# Mutating a minibinder against the VWFD domain of chicken vitellogenin-1

Target sequence: STCEVSKGDFKTFDRMSFTCSFNKSCNVVVAQDCTEHPKFIITTRKVDHQSLSREVHINTSSANITICPAADSSLLVTCNKESVLSDSGVSEYEKDNIKIYKNGKTVIVEAPIHGLKNVNFDGEILKVTVASWMRGKTCGVCGNNDREKHNELLMPNHKLAHSCSAFVHSWVLLEETCS

Starting binder: GFSEEEEEEEEELRARYSRRLRYLLLQAQANFNNYIENQGFSPGAKRRLEREFERQKEAIRREMMEAFERELRELRQ

None of these binders has been made or tested, and all structures and binding effects are predictions.

## Gln27Ile

What happens when Gln27, on the binder's first helix, becomes a nonpolar isoleucine?

Result: The modelled interface holds level with the starting design, which remains the baseline. Hydrogen bonds to target Asn59 and Asn64 give way to packing against Asn59, while binder Tyr23 gains contact with target Ile41. The packing may offset the lost bonds.

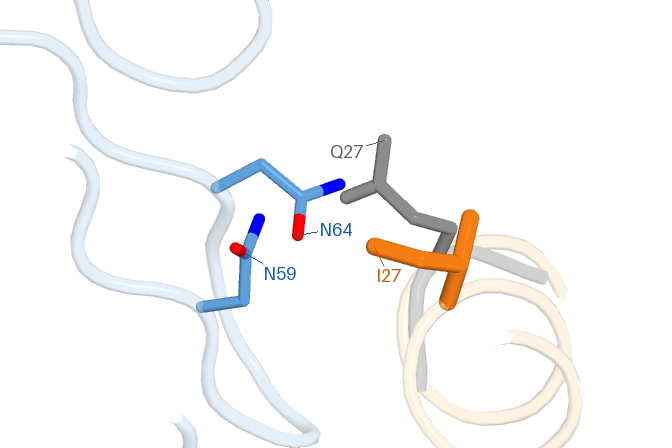
Gln27Ile beside target Asn59 and Asn64, with the old side chain gray, the new one orange and target residues blue. Throughout, dashed lines are the polar contacts of just the one model drawn; the text follows the consensus of the predictions, so the two can differ.

## Glu4Arg + Arg16Asn + Leu26Tyr

How does the same helix take a charge reversal, a shorter side chain and an aromatic ring?

Result: The modelled interface deteriorates, and the mutant cannot be placed reliably. In the baseline, binder Glu4 has no consistent partner, Arg16 forms a salt bridge with target Glu175, and Leu26 nestles against target Lys39, Phe40, Ile41, Thr60 and Ser61. Disturbing either contact site could explain the loss.

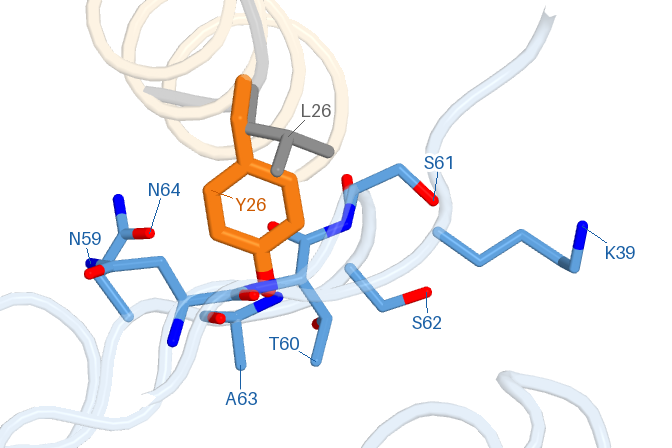
Leu26Tyr overlaid on the baseline pose, near target Lys39, Thr60 and Ser61.

## Arg22Trp + Tyr23Asn + Gln27Tyr

What follows from removing one aromatic ring and adding two nearby?

Result: The modelled interface deteriorates, leaving no dependable pose. Binder Tyr23 normally lies against target Asn59, Leu173 and Leu174, a surface asparagine probably cannot cover. The binder's contacts through Arg22 (target Pro38) and Gln27 are also at stake, so no single mutation can be blamed.

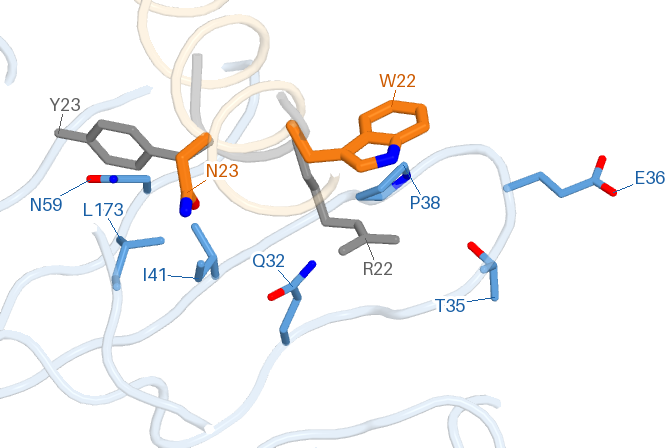
Arg22Trp and Tyr23Asn near target Pro38, Ile41, Asn59 and Leu173.

## Glu11Ala + Gln29Asn + Asn33Ala

Does trimming three polar side chains matter?

Result: Little changes in the modelled interface. Binder Ala11 only grazes target Asn157, where glutamate packs; Asn29 keeps the contact with target Ser61; and Ala33 gives up a hydrogen bond to that serine's backbone. The lost contacts appear dispensable here, and the baseline stays.

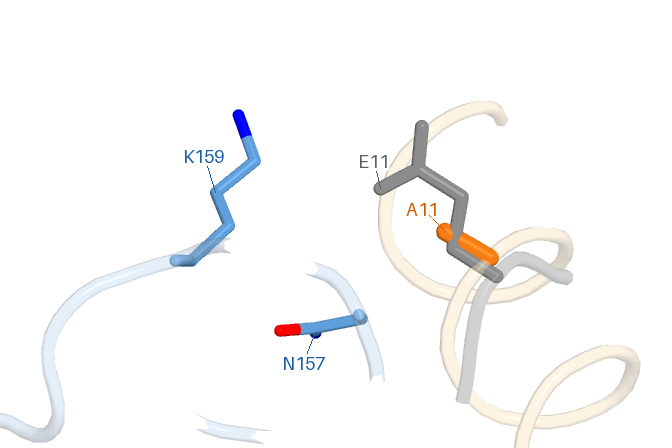
Glu11Ala beside target Asn157 and Lys159.

## Ala15Lys

What if a small alanine becomes a long, positive lysine?

Result: This mutation alone makes the modelled interface deteriorate, and the pose becomes uncertain. Binder Ala15 sits against target Pro156. A lysine may crowd that close fit or bring its charge too near target Lys159.

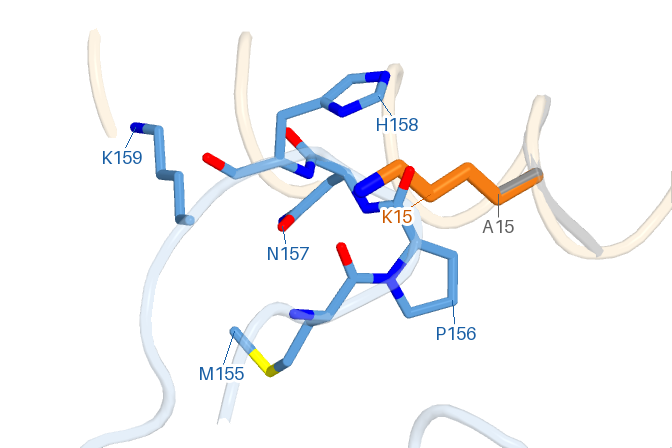
Ala15Lys overlaid on the baseline pose, near target Pro156, Asn157 and Lys159.

## Glu12Val + Ala15Arg + Gln27Leu

How does arginine fare at position 15, alongside two nonpolar replacements?

Result: Again the modelled interface deteriorates, with no trustworthy placement. In the baseline, binder Glu12 only brushes target Asn157, and position 27 has already tolerated isoleucine. Arginine crowding target Pro156 is therefore the likeliest cause, though this mutant does not isolate it.

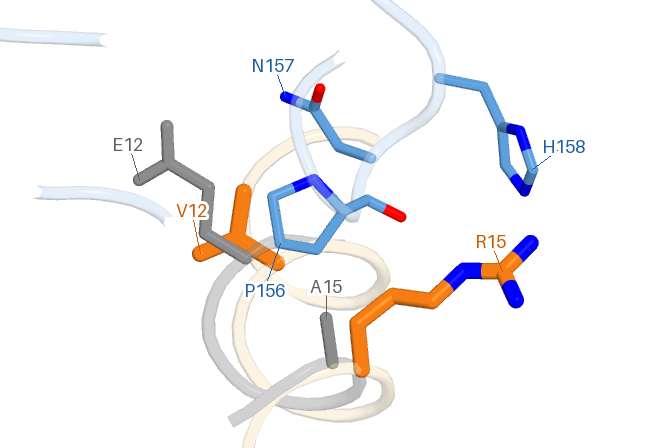
Ala15Arg and Glu12Val near target Pro156, Asn157 and His158.

## Glu8Asp + Glu12Val + Arg22Leu

What comes of shortening one acid and making two charged residues nonpolar?

Result: The modelled interface improves, and this mutant becomes the baseline. Binder Asp8 keeps the salt bridge to target Lys159 and adds packing against it. Binder Val12 still only skims target Asn157, and Leu22 takes over the contact with target Pro38. Leucine plausibly suits proline's nonpolar ring, but the credit belongs to the three mutations together.

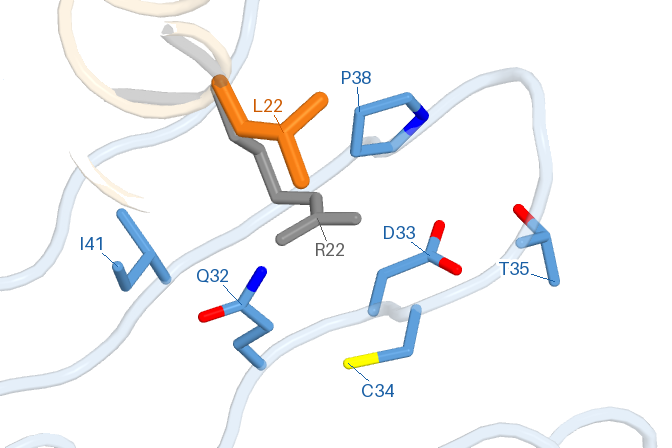
Arg22Leu near target Gln32, Pro38 and Ile41.

## Ala15Gly + Arg19Glu + Ala30Gly

What do two glycines and a charge reversal do?

Result: On balance the modelled interface is about the same, so the baseline stands. Binder Glu19 trades arginine's hydrogen bonds to the backbone of target Ser170 and Val172 for one to Gln32, still resting against target Pro156 and Trp171. Both glycines make only light contact, and position 30 loses its backbone hydrogen bond to target Ser61. Binder Arg16 and Arg20 lose their salt bridges but gain packing, which may compensate.

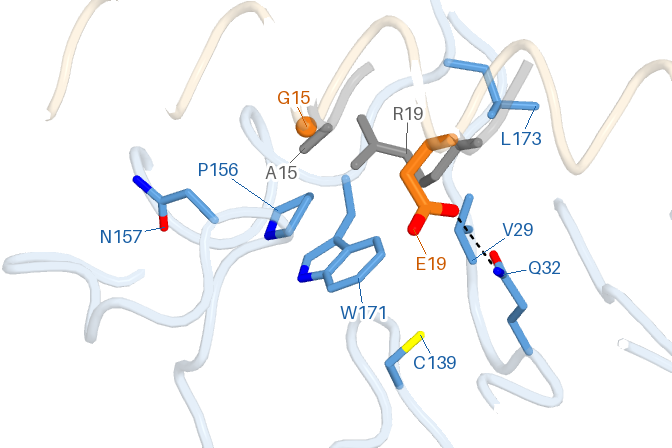
Arg19Glu and Ala15Gly near target Gln32, Pro156 and Trp171.

## Arg20Leu

How does leucine compare with arginine at position 20?

Result: With leucine, the modelled interface deteriorates and has no reliable pose. Binder Arg20 lies against target Leu174 and pairs with Glu176; leucine could supply only the nonpolar part. Yet the previous mutant loses that salt bridge at no net cost, so charge pairing may not be the whole explanation.

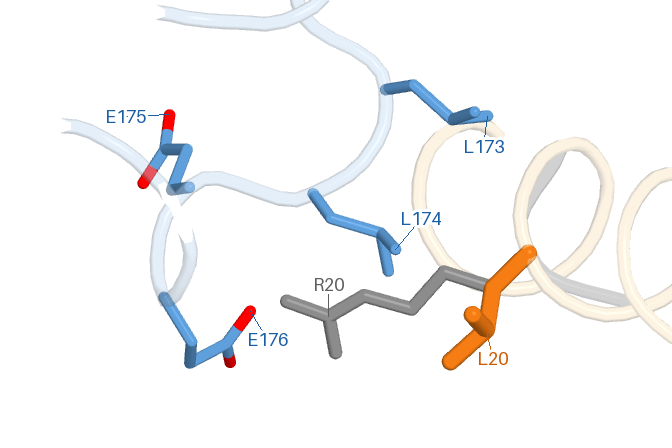
Arg20Leu near target Leu174, Glu175 and Glu176.

## Leu26Tyr

What does tyrosine at position 26 do by itself?

Result: The modelled interface deteriorates sharply, and no convincing pose emerges. Binder Leu26 fits between two target stretches, Lys39 to Ile41 and Thr60 to Ser61. Tyrosine's rigid ring and polar tip are probably too much for this space, which could also explain the earlier mutant containing it.

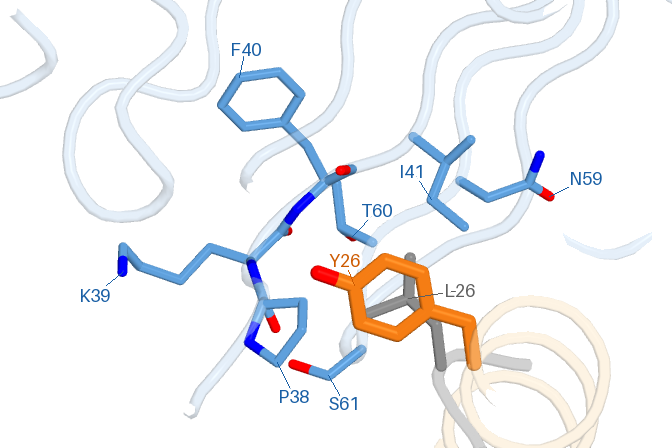
Leu26Tyr among target Lys39, Phe40, Ile41, Thr60 and Ser61.

## Asn38His

Does a histidine farther along the helix make a difference?

Result: The modelled interface is essentially unchanged, and the mutation is not kept. Binder Asn38 has no lasting target contact, and histidine only just reaches target Lys95, suggesting a peripheral position.

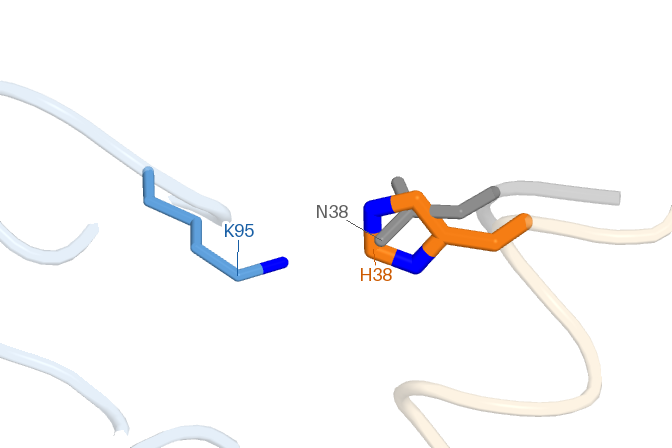
Asn38His beside target Lys95.

## Arg19Ile

What if position 19 carries a branched, uncharged side chain?

Result: Isoleucine improves the modelled interface and joins the baseline. It gives up the hydrogen bonds to the target backbone but still packs against target Pro156 and Trp171, whose rings plausibly favor a nonpolar neighbor. Elsewhere, binder Glu11 gains a salt bridge to target Lys159, and binder Arg16 exchanges its bridge to target Glu175 for a hydrogen bond to the Val172 backbone and contact with Leu174. Binder Arg20 loses its salt bridge, and Tyr23 its contact with target Leu174.

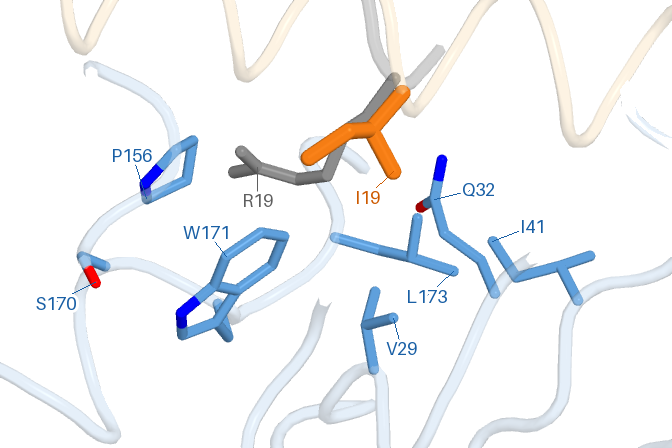
Arg19Ile near target Pro156, Ser170 and Trp171.

## Asp8Glu

What happens when position 8 returns to glutamate?

Result: The modelled interface holds steady, and Asp8 stays. Binder Glu8 makes only glancing contact with target Lys159, losing aspartate's salt bridge and packing. That pairing seems inessential, perhaps because binder Glu11 also engages the lysine.

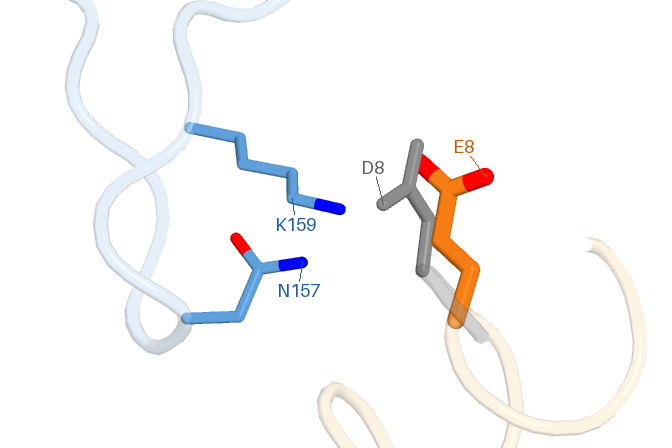
Asp8Glu beside target Asn157 and Lys159.

## Arg16Gln

How does a neutral amide compare with arginine at position 16?

Result: The modelled interface improves, making this the new baseline. Binder Gln16 hydrogen-bonds to the backbone of target His169 and Ser170 in place of Val172, and remains against Leu174. Binder Glu11 gains a hydrogen bond and packing with target Asn157, while binder Val12 meets target Ser170. The shorter side chain, able both to donate and to accept hydrogen bonds, may let the helix settle closer.

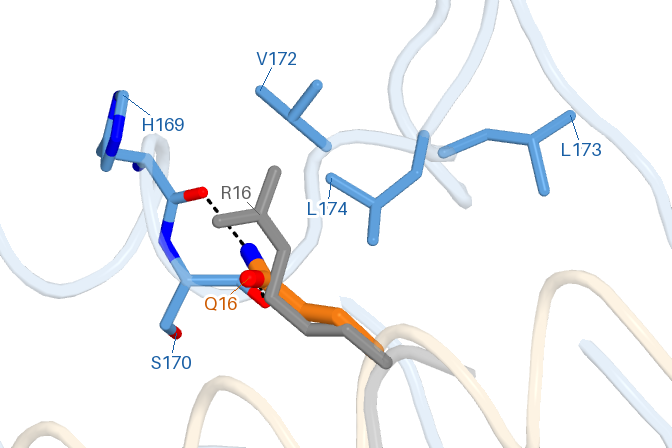
Arg16Gln near target His169, Ser170, Val172 and Leu174.

## Tyr17Arg

What is the effect of exchanging the neighboring tyrosine for arginine?

Result: The exchange makes the modelled interface deteriorate. Binder Tyr17 rests against target Leu174, whereas arginine hardly reaches it, and binder Arg20 loses its contact there too. Uncovering this leucine probably outweighs the packing that binder Gln16 gains with target Ser170.

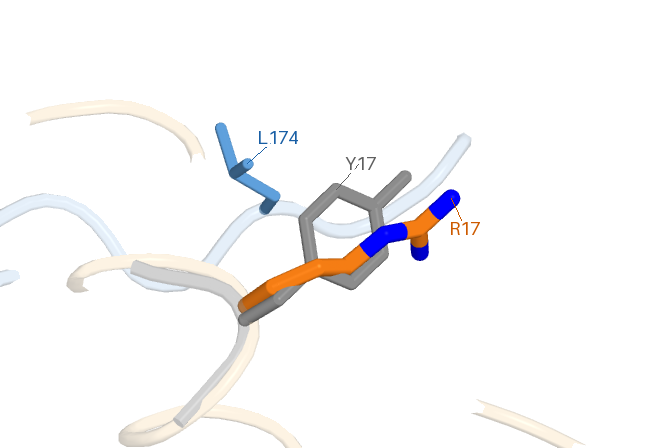
Tyr17Arg beside target Leu174.

## Glu11Asp + Ile19Asp + Gln29Arg

How does the baseline respond to two aspartates and an arginine?

Result: There is a large deterioration in the modelled interface. Binder Asp19 hydrogen-bonds to target Gln32 but no longer packs against Pro156 and Trp171, as arginine, glutamate and isoleucine all do. Binder Asp11 still touches target Asn157, but loses the hydrogen bond to it and the salt bridge to Lys159. Binder Arg29 keeps its packing with target Ser61, while binder Ala30 loses its own. Both aspartates may be too short, though their effects cannot be separated.

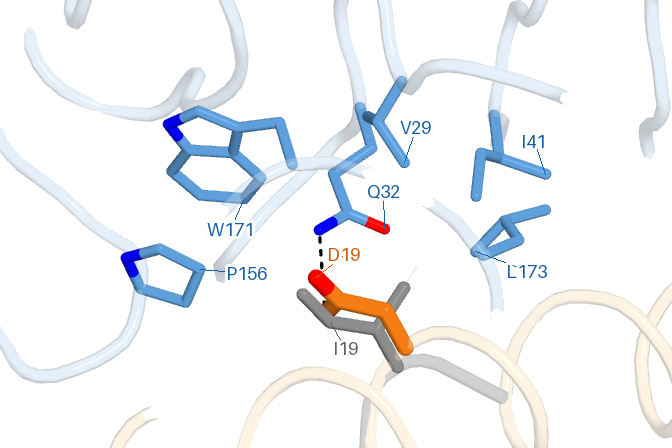
Ile19Asp near target Gln32, Pro156 and Trp171.

## What this target wants from a binder

The best design carries Glu8Asp + Glu12Val + Arg16Gln + Arg19Ile + Arg22Leu, and its modelled interface is confidently predicted and greatly improved over the start.

Final binder: GFSEEEEDEEEVLRAQYSIRLLYLLLQAQANFNNYIENQGFSPGAKRRLEREFERQKEAIRREMMEAFERELRELRQ

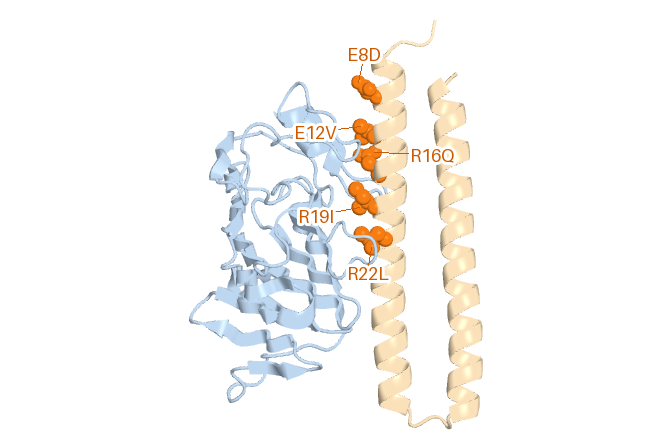
The final complex, with the target pale blue, the binder pale orange and the mutated side chains as orange spheres.

The predictions favor one helix presenting well-fitted nonpolar side chains: a small residue at 15 against target Pro156, isoleucine at 19 against Pro156 and Trp171, tyrosine at 17 against Leu174, and leucine at 26 against Phe40, Thr60 and Ser61. Binder Val12, Leu22 and Tyr23 extend this surface, although none is examined alone.

Among polar binder residues, they favor Gln16 and Arg20, which both hydrogen-bond to the target backbone in the final model, and possibly Glu11, which reaches target Asn157 and Lys159. They argue against long positive side chains at 15, arginine at 17, leucine at 20, tyrosine at 26 and, less certainly, aspartate at 19.